Editing a minibinder against a Serratia DUF1330 protein

The starting design is a helical minibinder of 86 residues. It lays its fourth helix across a helix and a strand edge of the target, a DUF1330 domain-containing protein from Serratia, while its first helix and the following loop meet the end of that target helix and the loop beyond. Nothing here has been measured: the structures and all changes in binding come from computation.

Target sequence: MTAYVIFIREKTLDQSEMDIYAEKITSTLPNVPIQMLSAYSRLEVFEGETPEGVVLFSFPTLEDAKVWYYSEAYQSVVKHRHAGATYRGFVVEGVT

Starting binder sequence: ESDFEKFVRILKKNLKDSDNKVAKIILKMSDKELLEIFEKVRKLFGDGAPVDSAFYEQFMAETWNKAQEELIEQEREEKKQGIHHQ

Modelled complex:
Amino acid sequence: MTAYVIFIREKTLDQSEMDIYAEKITSTLPNVPIQMLSAYSRLEVFEGETPEGVVLFSFPTLEDAKVWYYSEAYQSVVKHRHAGATYRGFVVEGVT
Amino acid sequence: ESDFEKFVRILKKNLKDSDNKVAKIILKMSDKELLEIFEKVRKLFGDGAPVDSAFYEQFMAETWNKAQEELIEQEREEKKQGIHHQ
Repeated sequence: MTAYVIFIREKTLDQSEMDIYAEKITSTLPNVPIQMLSAYSRLEVFEGETPEGVVLFSFPTLEDAKVWYYSEAYQSVVKHRHAGATYRGFVVEGVT
Repeated sequence: ESDFEKFVRILKKNLKDSDNKVAKIILKMSDKELLEIFEKVRKLFGDGAPVDSAFYEQFMAETWNKAQEELIEQEREEKKQGIHHQ
């Protein structure tokens, strides 16, 4: 089943670190079909606090997403995201 | 250097040594194709929106998706023709 990775940017702490992350993230992606579904596009809040932005992308399977997230390649880059902003991050399995 | 030229330079610089199949397609994409994506992103964010890191991330995402779709189609055609790509 398709897996959806969701990163919710709550508050930017250091934009220069976010810029480094943005530039490097595509170099971490594995050779599986990945779709970029939204990248800080316009959002409208129905409930709760307004996030600064949302990134949504998909992997063919939950295992593919987990292998990527915990990969050495991504883990070396994710330090910039953690230094740059506070996030909520999770992966959810789709119905198909 | 325009914002478009900067974003293309950054994107291709970060992918230049990658063995990722999608990255290889992106490296071969023409400036015309990439400009079409850049202008699509401009319309998505609204004319007059700043061309900032969020804009860059959307530009990268759209570019990745287009290259990913091309890769899927190439692999589908190779299967129909019996070509193996180990």

Every edit is to the binder. Each variant is built on, and compared with, the best design so far, called the incumbent.

1. What follows from glutamine in place of Phe45, in the third helix, and methionine in place of Gln68, in the fourth? Predicted binding is essentially unchanged, so the starting design stays. Position 45 only grazes the target with either residue. Met68 lies against target Pro33 and Ile34 without glutamine's hydrogen bond to the Ile34 backbone, but binder Trp64 picks up a bond to that backbone, perhaps compensating.

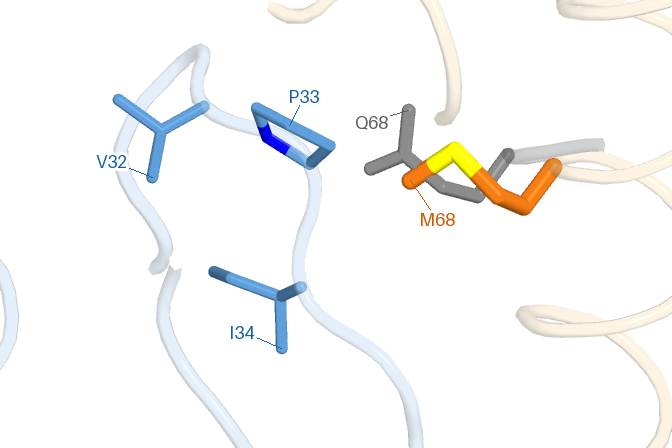
Methionine in place of Gln68 beside target Val32, Pro33 and Ile34, with the old side chain gray, the new one orange and the target's residues blue. Dashes in these pictures mark polar contacts in a single prediction; the text follows the consensus of the predictions, so the two can differ.

2. How does proline in place of Ser53, early in the fourth helix, fare? The calculation is indifferent, and serine stays. Its hydrogen bonds to target Gln15 and Asp19 disappear, and binder Glu57 leaves target Ala22, while Trp64 again bonds to the target's Ile34 backbone. Proline often fits near the start of a helix, and serine's bonds appear dispensable here.

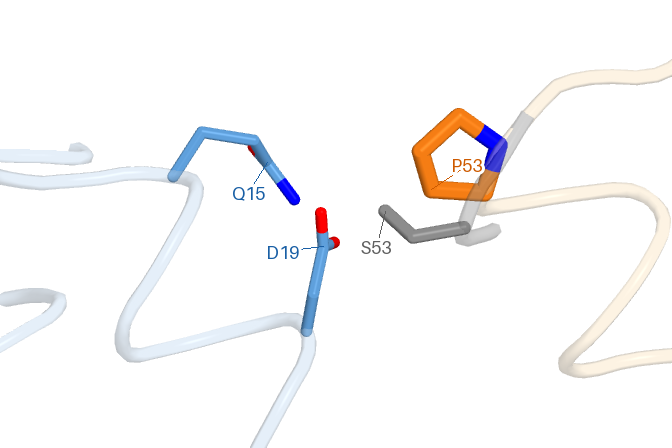
Proline in place of Ser53, near target Gln15 and Asp19.

3. What of tyrosine in place of Asn14 and methionine in place of Leu15, both in the first helix? The pair is expected to reduce affinity and is dropped. Tyr14 spreads over target Glu23, Thr26 and Ser27, while Met15 meets target Pro30 instead of Thr26. Despite other gains, including a salt bridge from binder Lys13 to target Glu23, binder Asn20 and Lys21 lose hydrogen bonds to target Leu29 and Asn31, and Trp64 leaves target Thr26. The larger residues may unsettle their neighbors.

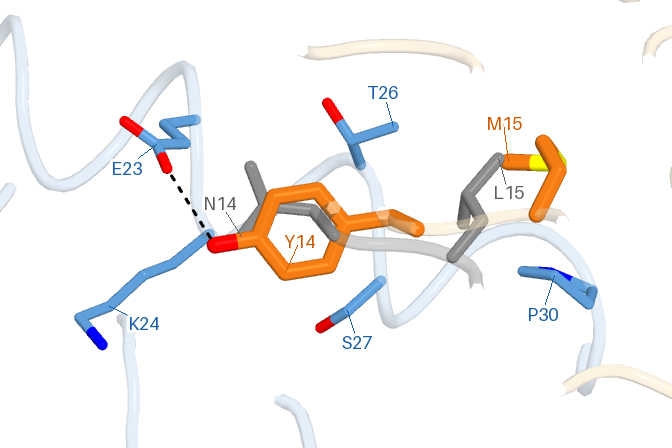
Tyrosine in place of Asn14 and methionine in place of Leu15, with target Glu23, Thr26, Ser27 and Pro30.

4. Does it matter if alanine stands in place of Asn14 and lysine in place of Glu77, far along the fourth helix? Predicted binding hardly moves, and neither edit is kept. Ala14 cannot make asparagine's hydrogen bond to the target's Glu23 backbone, and binder Trp64 slips off target Thr26, apparently at little cost. Position 77 has no lasting contact with either charge.

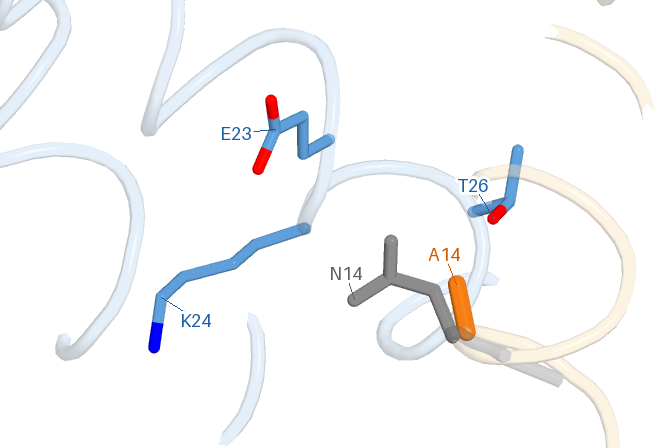
Alanine in place of Asn14, near target Glu23, Lys24 and Thr26.

5. What happens with serine in place of Leu15 and valine in place of Gln68? The calculation disfavors them, leaving the incumbent standing. Small, polar Ser15 loses leucine's contact with target Thr26. Val68 gives up target Pro33 and the bond to the Ile34 backbone, which binder Trp64 now makes. Since that exchange was tolerated alongside Met68, lost nonpolar contact is the likelier cause, at either position or both.

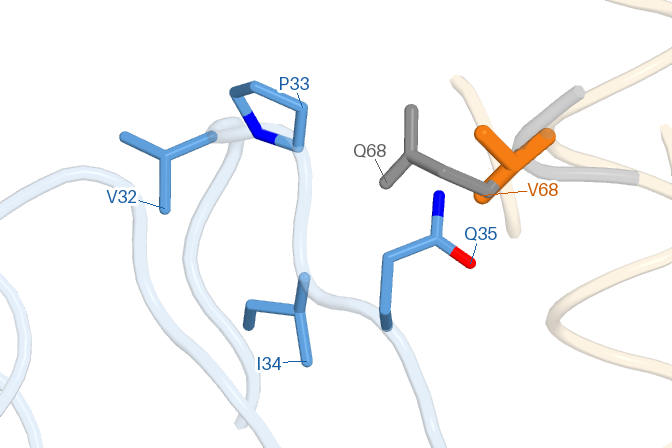
Valine in place of Gln68, beside target Pro33, Ile34 and Gln35.

6. What about threonine in place of Ser53 with aspartate in place of Ala61, midway along the fourth helix? Predicted binding is sharply reduced, and both are discarded. The complex is too uncertain for new contacts to be read. Ala61 had rested against target Met36, where a carboxylate would probably be costly to bury. The tolerance of proline at 53 also casts suspicion on aspartate, though neither edit is tested alone.

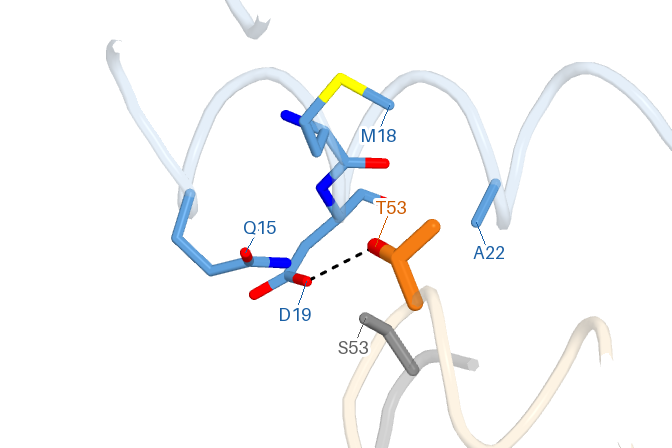
Threonine in place of Ser53, with target Gln15, Met18, Asp19 and Ala22.

7. What comes of valine in place of Asn20, in the loop after the first helix, and lysine in place of Ala54, in the fourth helix? This variant is expected to enhance affinity and becomes the incumbent. Val20 trades hydrogen bonds to the target's Leu29 and Pro30 backbone for close contact with Pro30 and Asn31. Where alanine hardly reached the target, Lys54 lies along target Tyr40 and bonds to the Glu52 backbone, though near the like charge of target Arg9. Either the nonpolar fit or the longer reach could account for the gain.

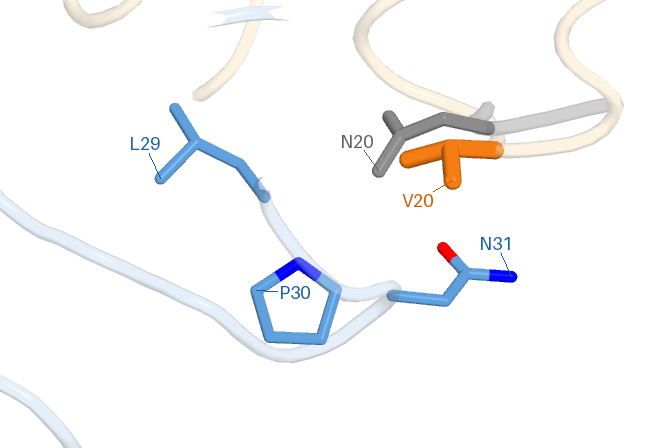
Valine in place of Asn20, against target Leu29, Pro30 and Asn31.

8. How do isoleucine in place of Lys54 and arginine in place of Asn65, in the fourth helix, compare? They are computed to be unfavorable and go no further. Ile54 removes the like charge and touches target Arg9 and Tyr40, but cannot bond to the target's Glu52 backbone. Arg65 only brushes target Met36, which asparagine had both contacted and hydrogen-bonded through the backbone. These lost bonds plausibly outweigh any electrostatic relief.

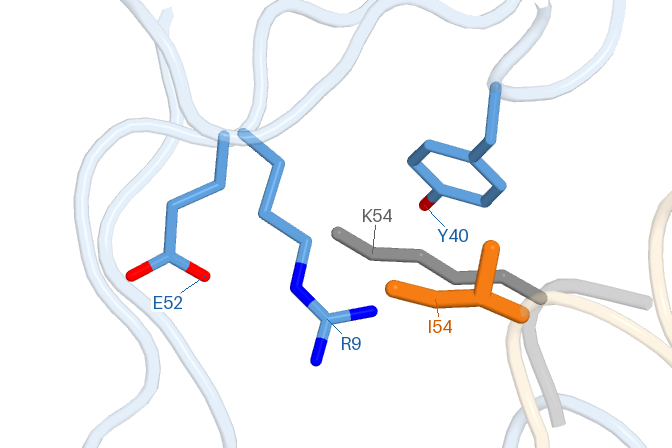
Isoleucine in place of Lys54, with target Arg9, Tyr40 and Glu52.

9. What does lysine in place of Glu57, in the fourth helix, do alone? Predicted binding is reduced, so glutamate remains. Glutamate touched target Ala22 and Tyr40, whereas lysine keeps only Tyr40. The Ala22 contact also vanished in the Pro53 variant without evident cost, so charge may matter more: a positive group could be unwelcome near target Arg9 and binder Lys54.

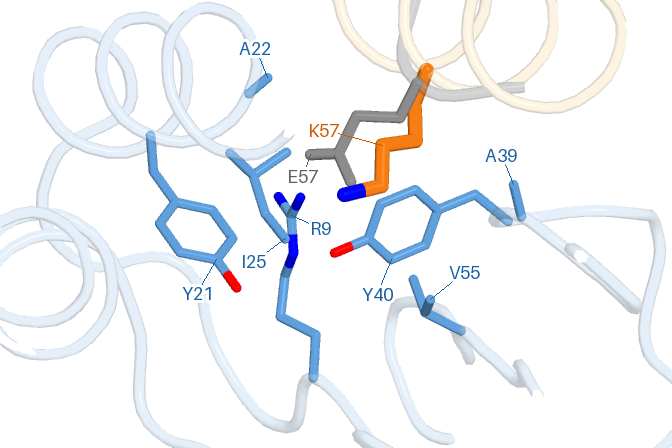
Lysine in place of Glu57, among target Arg9, Ala22, Ile25 and Tyr40.

10. What results from asparagine in place of Trp64 and isoleucine in place of Gln68, a helical turn apart? The calculation strongly disfavors the pair, and it is set aside. Tryptophan spanned target Thr26, Leu29 and Met36, but asparagine reaches only Met36. Ile68 meets target Ile34 rather than Pro33, and binder Ser53 and Gln58 lose bonds to target Asp19 and Ser41. Removing the large ring from a mostly nonpolar patch is the likely main cause, though it is not isolated.

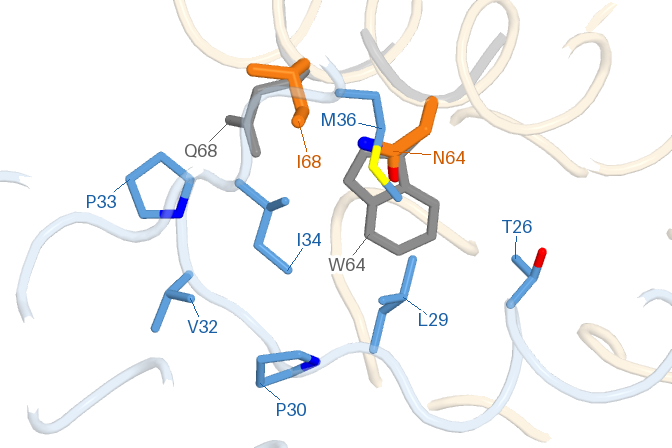
Asparagine in place of Trp64 and isoleucine in place of Gln68, with target Thr26, Leu29, Pro33, Ile34 and Met36.

11. And glutamate in place of the binder's Asp19, in the loop, with phenylalanine in place of Gln58, in the fourth helix? Computed affinity is about level, and the incumbent holds. Position 19 gives up only a glancing touch on target Asn31. Phe58 rests against target Ala39 and Ser41, to which glutamine had hydrogen-bonded, so surface contact may substitute for polar bonds here.

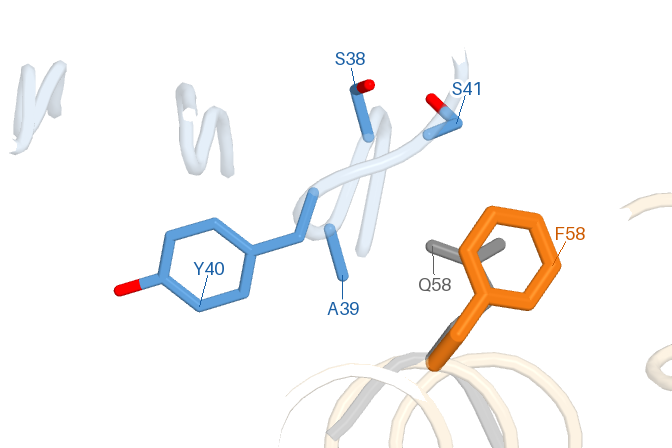
Phenylalanine in place of Gln58, beside target Ala39, Tyr40 and Ser41.

12. What is the effect of alanine in place of Glu69, in the fourth helix? Predicted binding is unchanged, and the edit is not retained. Neither side chain engages the target consistently, so there is presumably little to gain or lose.

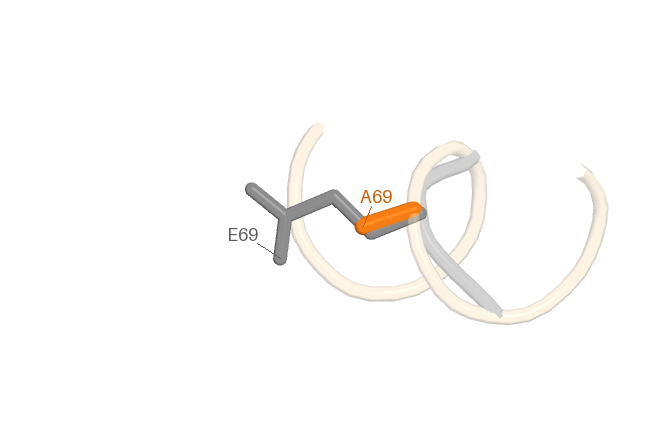
Alanine in place of Glu69, with no target residue near enough to be drawn.

13. Where do valine in place of Tyr56 and tryptophan in place of Asn65, both in the fourth helix, lead? They are expected to reduce affinity greatly and are dropped. The binder sits differently, with Val56 off the target where tyrosine had touched target Ala22. Trp65 loses the bond to the target's Met36 backbone and lodges among target Tyr21, Ile25, Thr26, Met36, Ala39, Tyr40 and Val55. Its broad contact seems to come at the expense of the original arrangement.

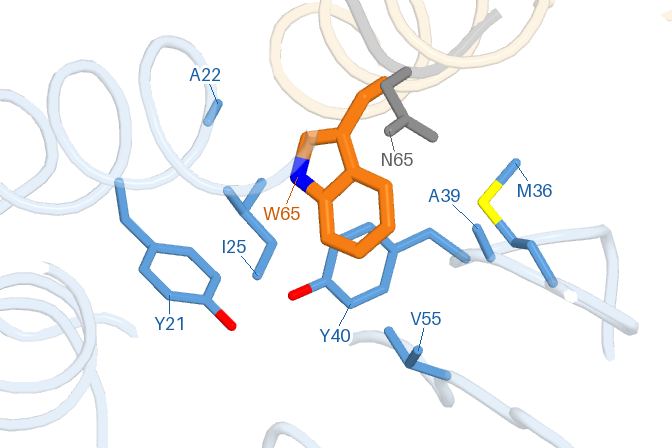
Tryptophan in place of Asn65, with the old binder laid onto the new pose, among target Tyr21, Ile25, Met36 and Tyr40.

14. What about arginine in place of Tyr56, by itself? Predicted binding is improved, and this is the new incumbent. Arginine preserves the contact with target Ala22 and adds a salt bridge to target Glu23, suggesting that this site rewards length ending in a positive charge. Binder Leu15 also reaches target Ser27, while Ser53 exchanges its bond to target Asp19 for one to Arg9 and touches Met18.

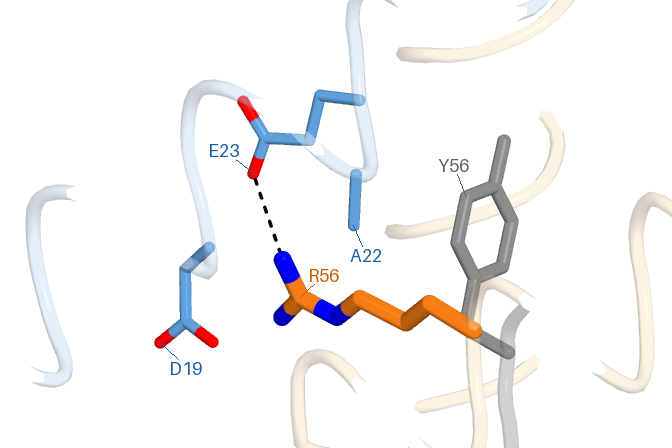
Arginine in place of Tyr56, with target Asp19, Ala22 and Glu23.

15. How do tyrosine in place of Lys54 and histidine in place of Met60, both in the fourth helix, turn out? The pair is computed to be highly unfavorable and is discarded. No reliable placement of the binder emerges, so contacts cannot explain the result. Lys54 had fitted among target Arg9, Tyr40 and Glu52, and Met60 against target Thr26. A rigid ring might be awkward at either site.

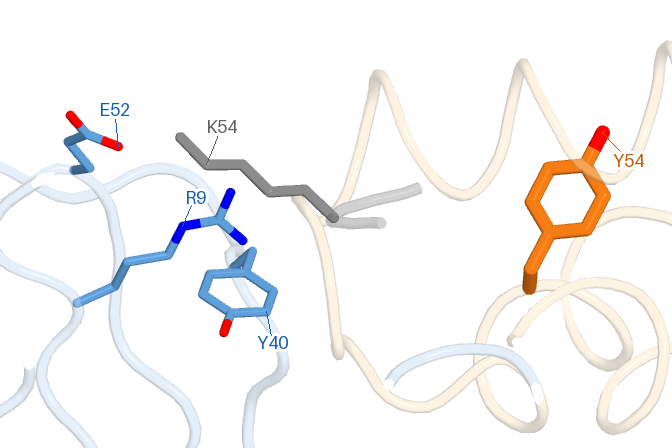
Tyrosine in place of Lys54, with the variant laid onto the earlier design's pose, near target Arg9, Tyr40 and Glu52.

16. What follows from isoleucine in place of Leu15 and alanine in place of Val20? Predicted affinity falls, so the incumbent stays. Ala20 still meets target Pro30 and Asn31, but Ile15 only skims the target where leucine rested on Thr26 and Ser27. Although contacts appear elsewhere, binder Lys21 and Gln58 lose bonds to target Asn31 and Ser41, and Trp64 leaves target Thr26. Leucine's shape may matter, though each replacement for it has come with a second edit.

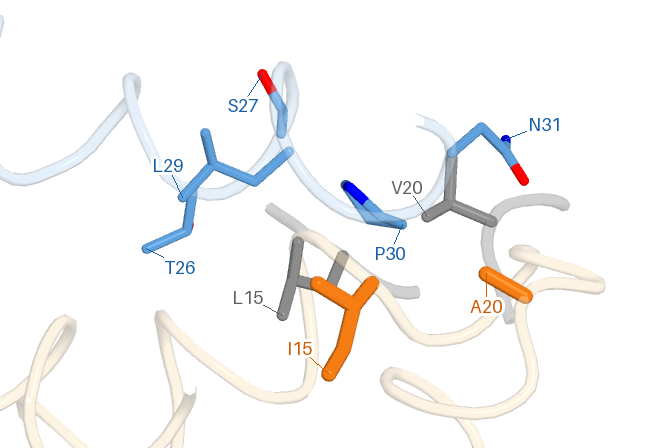
Alanine in place of Val20 and isoleucine in place of Leu15, with target Thr26, Ser27, Pro30 and Asn31.

17. What of arginine in place of Lys54 and histidine in place of Trp64? The calculation disfavors this variant, and it is not adopted. Arg54 stays against target Tyr40 but loses the bond to the target's Glu52 backbone and brings its charge close to target Arg9. His64 keeps tryptophan's contact with target Met36 and its bond to the Ile34 backbone, yet no longer covers Thr26 or Leu29. Binder Val20 also shifts from target Pro30 to Leu29. Either edit could be responsible.

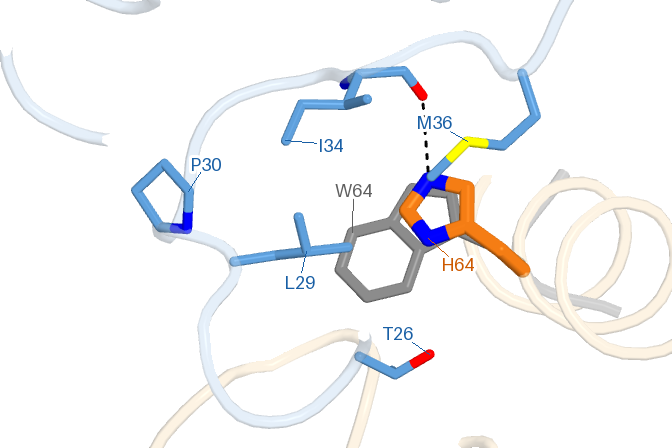
Histidine in place of Trp64, with target Thr26, Leu29, Ile34 and Met36.

18. What happens with methionine in place of Glu57 and arginine in place of Gln58? The calculation favors the pair, which is carried forward. Met57 keeps target Ala22 and Tyr40 and exchanges Tyr21 for Ile25, a largely nonpolar setting that plausibly suits an uncharged chain. Arg58 retains the hydrogen bond to target Ser41 and lies against Ala39, while binder Trp64 settles against target Ile34. The two edits' contributions cannot be separated.

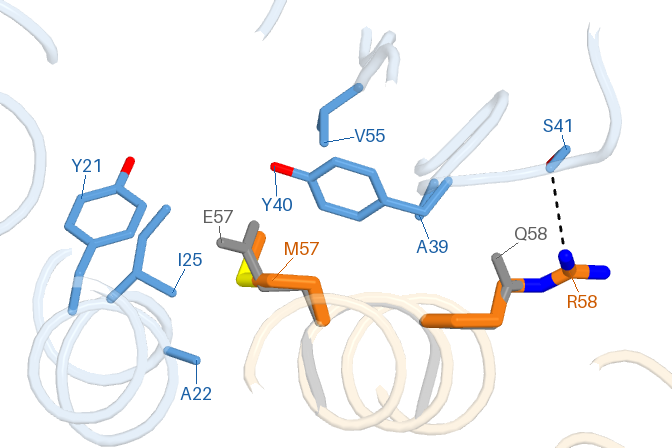
Methionine in place of Glu57 and arginine in place of Gln58, with target Ala22, Ile25, Ala39, Tyr40 and Ser41.

This last variant is the best overall, carrying Val20, Lys54, Arg56, Met57 and Arg58. Its modelled interface is confident, and its predicted binding is far better than the starting design's.

Final binder sequence: ESDFEKFVRILKKNLKDSDVKVAKIILKMSDKELLEIFEKVRKLFGDGAPVDSKFRMRFMAETWNKAQEELIEQEREEKKQGIHHQ

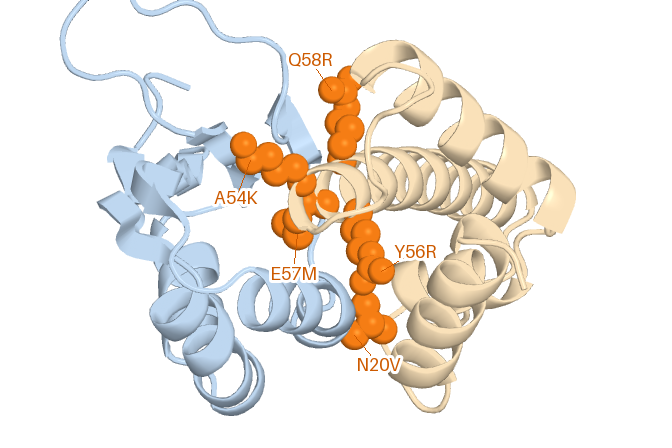
The whole final complex, with the target pale blue, the binder pale orange and the side chains that differ from the start as orange spheres.

The predictions favor a fourth helix with a nonpolar center: methionine at 57 against target Ala22, Ile25 and Tyr40, methionine at 60 on target Thr26, small Ala61 on target Met36, and a large ring at 64 spanning target Thr26, Leu29, Ile34 and Met36. Around it they favor well-placed polar groups: arginine at 56 for target Glu23, lysine at 54 and asparagine at 65 for the target's Glu52 and Met36 backbones, and arginine at 58 for target Ser41. Leu15 and Val20 supply nonpolar contact with the target's helix end and loop. Only Arg56 shows a predicted gain as a lone edit.

The predictions argue against lysine at 57 and, from paired edits, against a smaller polar residue at 64, a charge at 61, histidine at 60, bulk at 65, valine at 56, and replacing Leu15 or Lys54. Binder positions 45, 69 and 77 appear to contribute little.